Interviewer: A tryptophan on one helix marks this site on a Myb/SANT-like domain-containing protein from Solanoideae. The binder is a nanobody, and both chains are numbered sequentially.

Target: MDLPGPNVHVFMTEEQQYEFLKLLAKVISKDYEFGSTFQEESWSIVTNQMQRMNPHLSVAHLKAKLRIFTSKYWLFSTLLARRGVQWDRRTNSMTYARPGVWISYSLEYPKGYPFRYEGIQPRLFDAMRDVFEAGVAID

Starting binder: EVQLVESGGGLVQAGGSLRLSCAASGSSVSNYVAGWYRQAPGKQRVVVASIFVTGSTKYSNSVKGRFTISRDNAKNTVYLQMNSLKPEDTAVYYCWLQDPDGKQYWGQGTQVTVSS

The predicted pose of the binder on its target:
């Protein structure tokens, strides 16, 4: 958890998070192929666009946020892959066939505890999938 | 701690097939992004195929349509079925896993040699 000083920690609204992921996915789909590495020039393009929505954002802030998204995406995807786990995308509700399903997951992945009752917001999850399952290495 | 052992490499004539296996121990492969990389002599290690936790797959353009990555959770094993092999597929092939925290695990590699 990054708790930097007041001027280094920049809050992103859900809409800003969504727009960031959509922009990354667009740049990746346009300019990159599977197995390539996301370049600093592309980071400059993404950051400049995001600064129109939030002028306090830096490349470093966006890279840090992406690392959080990466972990969140894989933790939630791992949960969804388990037998007995159901995600209602309409309500963003998580349900389990039996308590042992959740207990087993949470013991293996304590950082996934926030997903006990709610998943990642569905549109954010879809945007994350477009980024993280493109197979492009992003720092 | 996760350990990976590749097998199934060998010498094969162009047009032939091989199936590589990557047996994992220490954790379930279903919790990981899995992939195969290859390194040809004098070149950098590059990704060939990936299978994501969701089950979706991606392939490099050079192998798309010829190679298939899969995973068998009961055997805790990741596979690469390689069909229509070409001499340019000659390389050491490495199994790779990545956990949710981004930590990567690599096998020691298995040699694939495709003769013309």
């Amino acid at each position: 958890m990054d708790l930097p000083g007041p001027n280094v920690h920049v809050f992103m609204t859900e809409e800003q998070q969504y727009e960031f992921l959509k922009l990354l996915a667009k740049v990746i789909s346009k300019d990159y192929e599977f197995g390539s590495t996301f370049q600093e020039e592309s980071w400059s393009i993404v950051t400049n666009q995001m600064q129109r929505m939030n002028p306090h954002l830096s490349v470093a802030h966006l890279k840090a946020k992406l690392r959080i998204f990466t972990s969140k995406y894989w933790l939630f995807s791992t949960l969804l892959a388990r037998r007995g786990v159901q995600w209602d995308r309409r309500t963003n509700s998580m349900t389990y066939a039996r308590p042992g399903v959740w207990i087993s997951y949470s013991l293996e992945y304590p950082k996934g505890y926030p997903f006990r009752y709610e998943g990642i917001q569905p549109r954010l999850f879809d945007a994350m999938r477009d980024v993280f399952e493109a197979g492009v290495a992003i720092d | 701690e996760v350990q990976l052992v590749e097998s199934g490499g060998g010498l094969v004539q162009a047009g032939g097939s091989l199936r590589l296996s990557c047996a994992a121990s220490g954790s379930s492969v279903s919790n990981y992004v899995a992939g195969w990389y290859r390194q040809a002599p004098g070149k950098q290690r590059v990704v060939v195929a990936s299978i994501f936790v969701t089950g979706s797959t991606k392939y490099s353009n050079s192998v798309k349509g010829r190679f298939t990555i899969s995973r068998d959770n009961a055997k805790n094993t990741v596979y690469l079925q390689m069909n229509s092999l070409k001499p340019e597929d000659t390389a050491v092939y490495y199994c790779w896993l990545q956990d949710p925290d981004g930590k990567q695990y690599w096998g020691q590699g298995t040699q694939v040699t495709v003769s013309s």

How do they meet?

Designer: All structures and binding outcomes here are computed, not measured. That tryptophan, Trp74, touches binder Val33 in CDR1, Phe52 and Val53 in CDR2, and Pro100 in CDR3. CDR2 also reaches target Glu133 and, with the framework, the loop carrying Phe34. Each trial makes replacements in the binder and is compared with the working design, the best so far.

Interviewer: Does Thr54→Ser + Lys58→Arg + Pro100→Val leave binding unchanged?

Designer: No, predicted binding drops sharply. Ser54 keeps the hydrogen bond to target Glu133 but loses the packing, Arg58 adds contact there, and Val100 loses target Tyr109. Their effects cannot be separated.

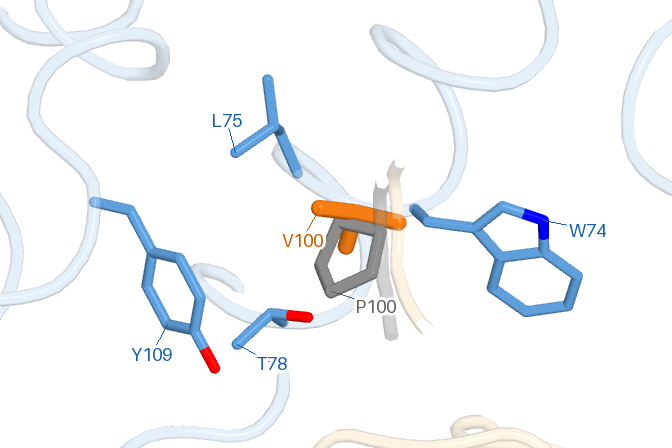
Pro100→Val near Trp74, Leu75 and Tyr109, with the old side chain gray, the new one orange and target residues blue. Only one of the repeated predictions is pictured each time, with dashes for its possible hydrogen bonds; the discussion ignores those that don't recur across predictions.

Interviewer: Would you keep the Pro100→Glu variant or drop it?

Designer: Drop it; predicted binding suffers badly. Proline lies against target Trp74, Leu75 and Tyr109, while glutamate retains only Trp74. A flexible, charged side chain probably suits this hydrophobic patch poorly.

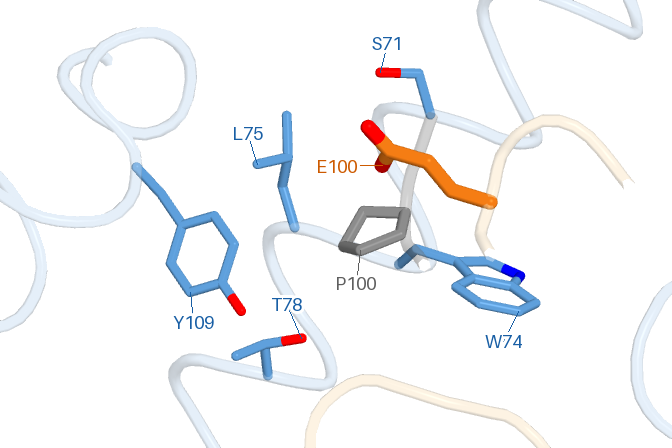
Pro100→Glu near target Trp74, Leu75 and Tyr109.

Interviewer: If we introduced Val33→Ile + Asp101→Glu, should we expect improvement?

Designer: Yes, improvement is expected, and this becomes the working design. The larger Ile33 stays on target Trp74, while position 101 gives up its salt bridge to Lys111. Binder Asn31 gains a hydrogen bond to Arg82, and Pro100 reaches Thr78. Neither replacement can be credited alone.

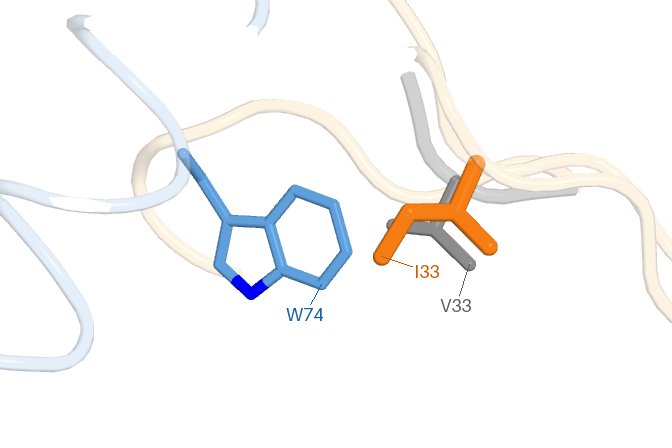
Val33→Ile beside target Trp74.

Interviewer: Rate Val53→Pro for binding.

Designer: Harmful, the prediction says. Proline keeps target Trp74 but loses valine's contacts with Ser77 and Thr78, which may explain the decline.

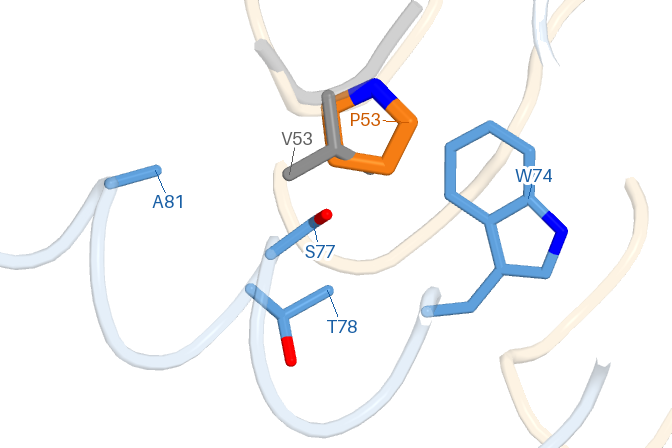
Val53→Pro near target Trp74, Ser77 and Thr78.

Interviewer: Will the target be bound less tightly after Pro100→Val?

Designer: Yes, less tightly, as modelled. Valine keeps target Trp74 but loses Leu75, Thr78 and Tyr109, and binder Phe52 slips off Trp74. Since valine is hydrophobic too, proline's shape and rigidity probably matter.

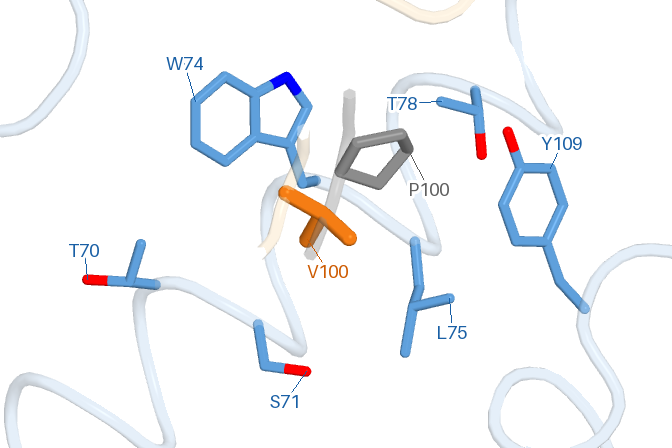
Pro100→Val near target Trp74, Leu75, Thr78 and Tyr109.

Interviewer: Does Val53→Pro + Lys58→Arg + Pro100→Val leave binding unchanged?

Designer: No, predicted binding falls steeply. The model cannot place this binder reliably, so its contacts are unknown. The replacements at 53 and 100 each hurt alone.

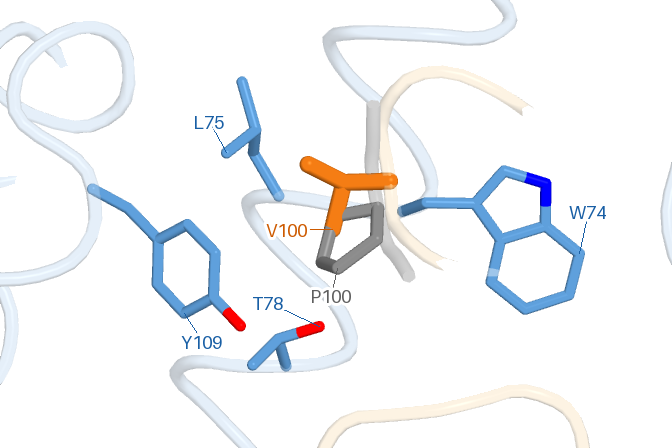
Pro100→Val near target Trp74 and Leu75, with the variant overlaid on the working design's pose.

Interviewer: Keep or drop Ile33→Tyr + Phe52→Leu + Pro100→Ala?

Designer: Drop it; predicted binding is far weaker, with no dependable pose. All the original residues touch target Trp74, so resizing them together may spoil the fit around its ring.

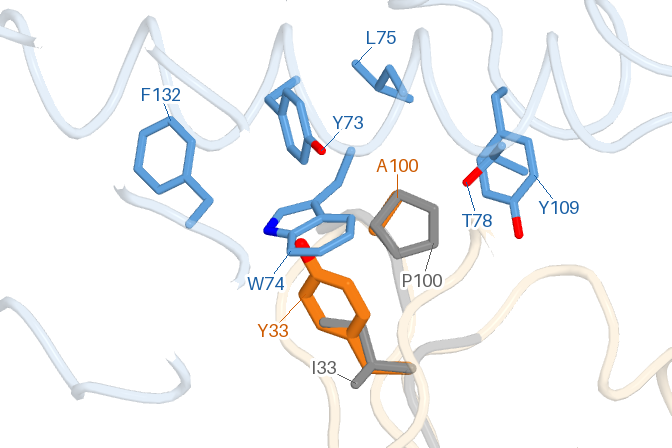
Pro100→Ala + Ile33→Tyr around target Trp74, overlaid on the working design's pose.

Interviewer: Should we expect improvement from Asn31→Phe + Phe52→Lys?

Designer: No, expect a large decline, and the pose is uncertain. Phenylalanine cannot make Asn31's side-chain hydrogen bonds, which reach target Arg82 and Glu108, and lysine puts a charge where a ring meets Trp74. Either could contribute.

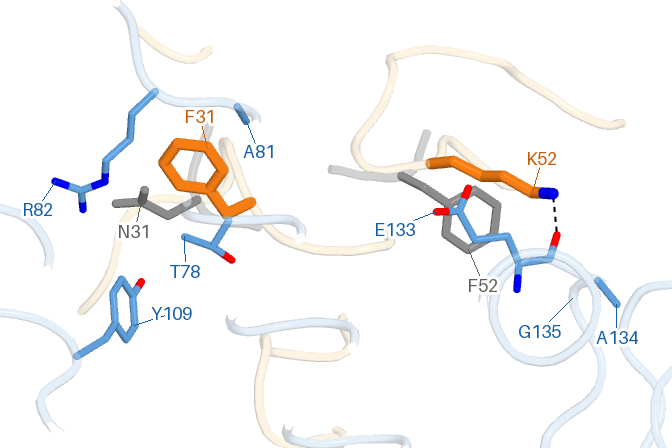
Asn31→Phe + Phe52→Lys near target Thr78, Arg82 and Glu133.

Interviewer: Rate Asn31→Phe + Thr54→Asn + Tyr59→Glu.

Designer: Most likely very harmful. Thr54 bonds to target Glu133 in the working design, and Tyr59 only grazes Phe34. With no trustworthy pose for the variant, contacts cannot explain the loss.

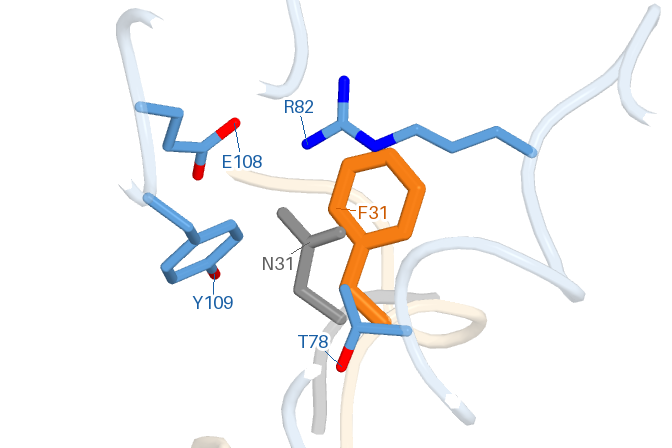
Asn31→Phe near target Thr78, Arg82, Glu108 and Tyr109.

Interviewer: Will binding be looser after Thr54→Ile + Ser56→Arg + Tyr59→Trp?

Designer: Yes, much looser in the prediction, which settles on no clear pose. Removing both CDR2 hydroxyls that bond to target Glu133 is one possible cause.

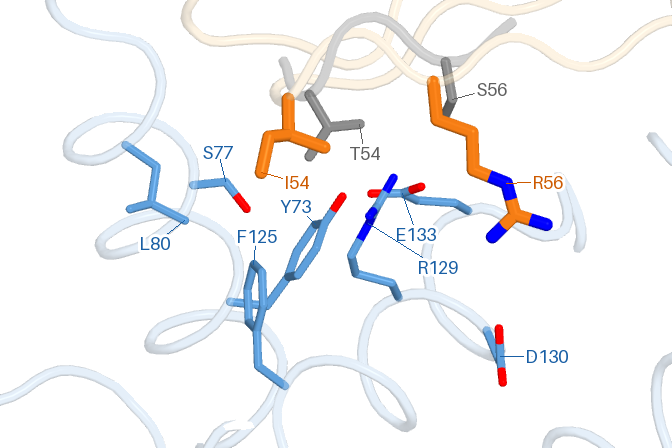
Thr54→Ile + Ser56→Arg near target Leu80, Arg129 and Glu133.

Interviewer: Does Ser56→Arg alone leave binding unchanged?

Designer: No, computed binding goes down. A salt bridge to target Glu133 takes over from serine's hydrogen bond, but binder Pro100 loses Thr78. The long side chain may nudge the binder out of position.

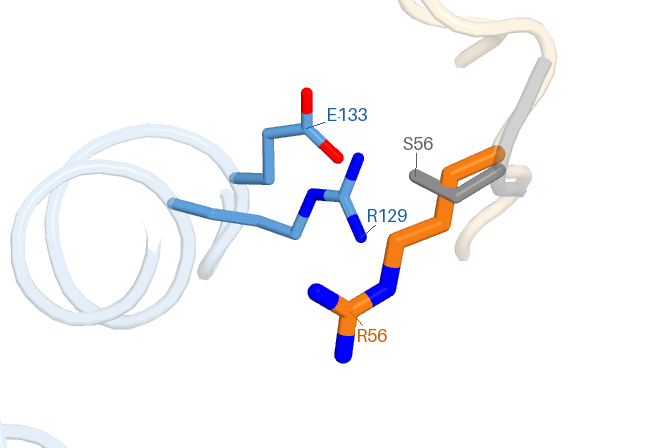
Ser56→Arg near target Arg129 and Glu133.

Interviewer: Keep or drop Asn31→Ser + Ser50→Glu + Pro100→Asp?

Designer: Drop it; predicted binding suffers greatly, and placement is unreliable. Acidic groups take over from residues lying against target Phe34 and Trp74, where burying charge is probably costly.

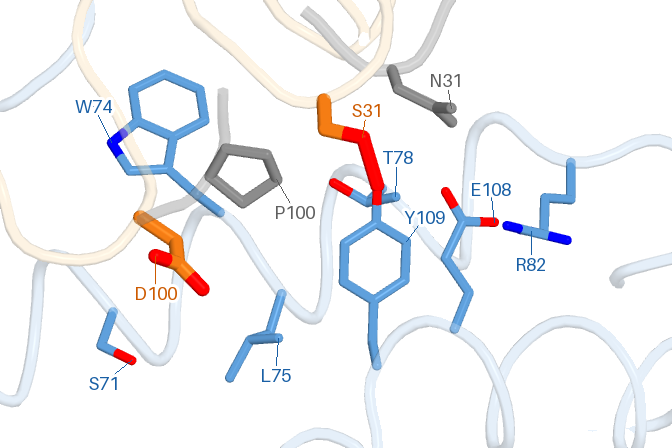
Pro100→Asp + Asn31→Ser near target Trp74, Arg82 and Tyr109.

Interviewer: If we introduced Thr54→Tyr + Tyr59→Leu + Pro100→Thr, should the binder improve?

Designer: No, expect a steep decline. Tyr54 moves from target Glu133 to Leu80, and Leu59 still only brushes Phe34. Thr100 holds just Trp74, echoing the losses with valine, though it is not isolated here.

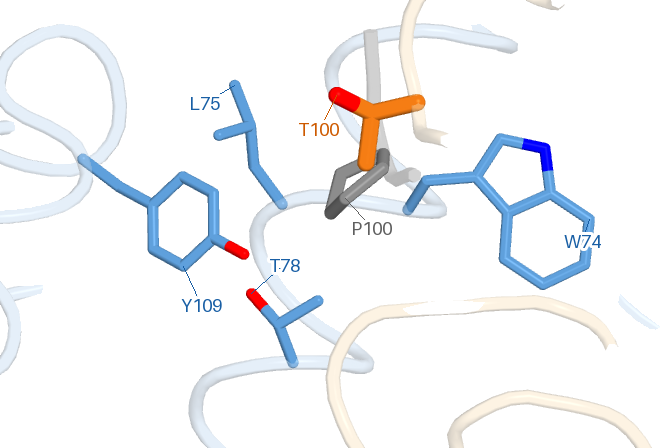
Pro100→Thr near target Trp74, Leu75, Thr78 and Tyr109.

Interviewer: Rate Asn31→Phe + Val53→Pro + Tyr59→Met.

Designer: Beneficial, most likely, and it becomes the working design. Phe31 trades asparagine's contacts for packing on target Ala81 and Arg82 and a backbone hydrogen bond to Thr78. Pro53 touches Trp74 and Ser77, Met59 skims Phe34, and binder Glu101 gains Tyr109. Pro53 hurts alone and Phe31 appears in poor variants, so context seems to matter.

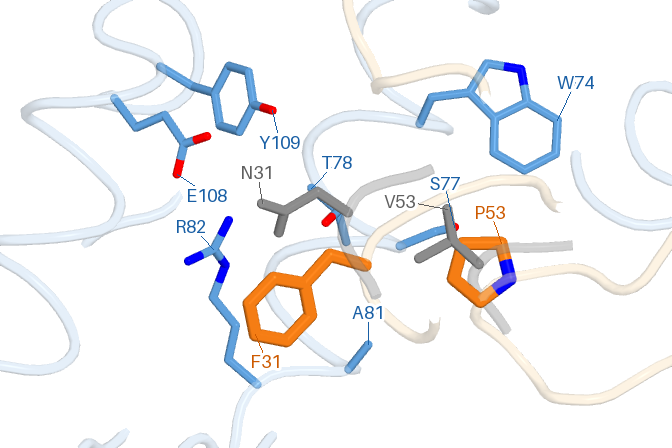
Asn31→Phe + Val53→Pro near target Trp74, Thr78, Ala81 and Arg82.

Interviewer: Will the target be held less tightly after Ser30→Gly + Phe52→Val?

Designer: Yes, far less tightly by prediction, with no credible pose. Ser30 has little contact with target Ala81, whereas Phe52 spans Trp74 and Glu133. Losing that ring is the likelier cause, although glycine could also loosen CDR1.

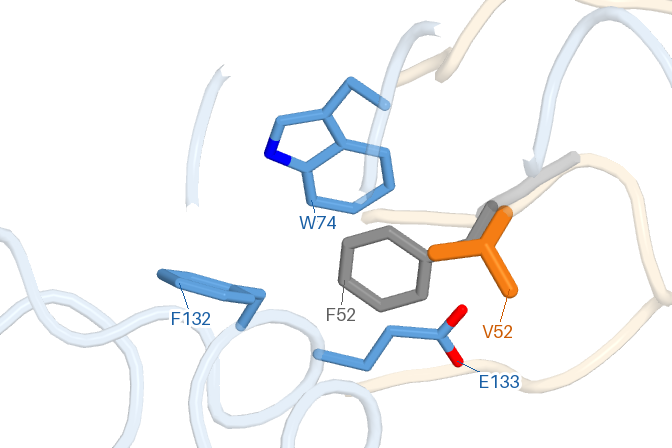
Phe52→Val near target Trp74, Phe132 and Glu133, overlaid on the working design's pose.

Interviewer: Does Phe52→Trp leave binding unchanged?

Designer: No, modelled binding drops sharply. Tryptophan keeps phenylalanine's contacts and adds target Tyr73 and Phe132, while binder Thr54 stops packing against Glu133. The bigger ring may crowd the site: more contact need not mean a better fit.

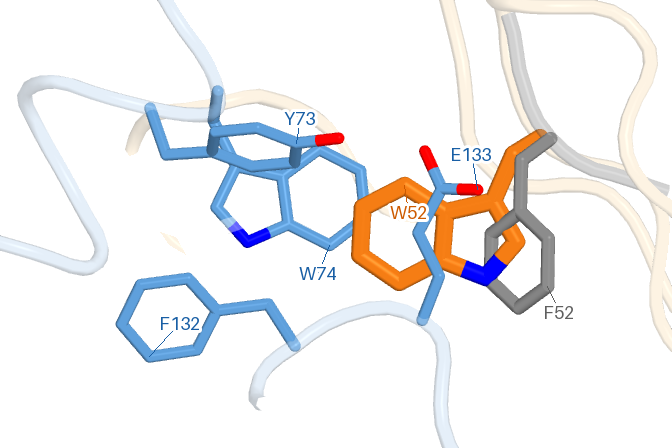
Phe52→Trp among target Tyr73, Trp74, Phe132 and Glu133.

Interviewer: Keep or drop Ile33→Leu + Pro100→Trp?

Designer: Drop it; predicted binding is far worse, and the pose is unresolved. Both positions face target Trp74, where different branching and much greater bulk may not fit.

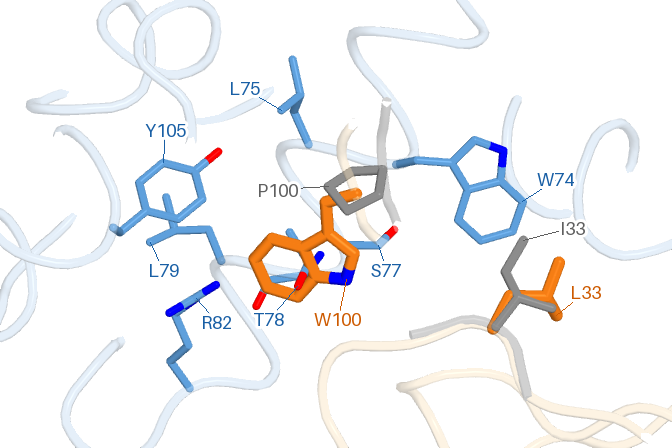
Pro100→Trp + Ile33→Leu near target Trp74, Leu75 and Thr78, overlaid on the working design's pose.

Interviewer: Should we expect improvement from Thr54→Leu?

Designer: Yes, improvement is expected, so it carries forward. Position 54 gives up its hydrogen bond and packing with target Glu133 to lie against Leu80 and Ala81, while binder Phe31 loses Ala81. Covering that hydrophobic surface probably outweighs the lost bond, especially as Ser56 still engages Glu133.

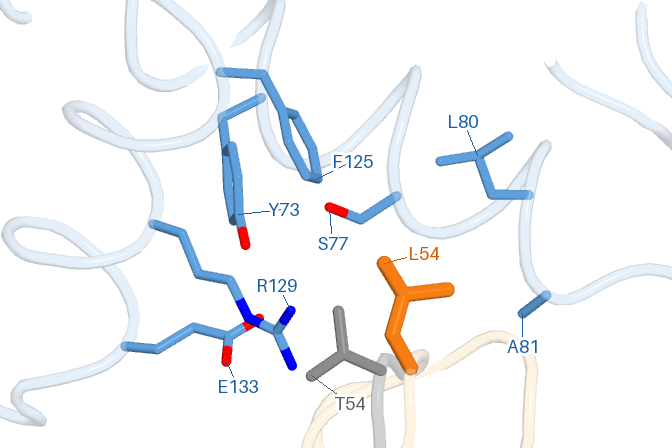
Thr54→Leu near target Leu80, Ala81 and Glu133.

Interviewer: Which design is best overall?

Designer: That one, carrying Asn31→Phe + Val33→Ile + Val53→Pro + Thr54→Leu + Tyr59→Met + Asp101→Glu. It is predicted to bind far better than the start, with a confidently modelled interface.

Final binder: EVQLVESGGGLVQAGGSLRLSCAASGSSVSFYIAGWYRQAPGKQRVVVASIFPLGSTKMSNSVKGRFTISRDNAKNTVYLQMNSLKPEDTAVYYCWLQDPEGKQYWGQGTQVTVSS

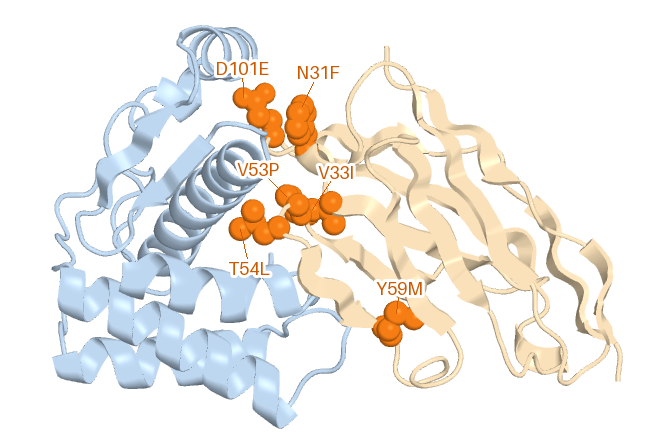
The final complex, with the target pale blue, the binder pale orange and side chains that differ from the start as orange spheres.

Interviewer: What does this target want from a binder?

Designer: The predictions favor a close hydrophobic fit around target Trp74, especially from binder Pro100 and Phe52, joined by Ile33. They favor leucine at 54 against target Leu80 and Ala81, and small, polar Ser56 for Glu133. Phe31 and Pro53 suit the same helix, though their support comes only in combination, with Met59. Binder Val47, Ser50, Lys58 and Ser60 cover target Phe34, and Asn61 bonds to Glu33, but none is tested alone.

The predictions argue against replacing Pro100, enlarging Phe52 or putting arginine at 56. Less directly, they discourage shrinking Phe52 or bringing charge against Trp74. Here, shape appears to count for more than a salt bridge.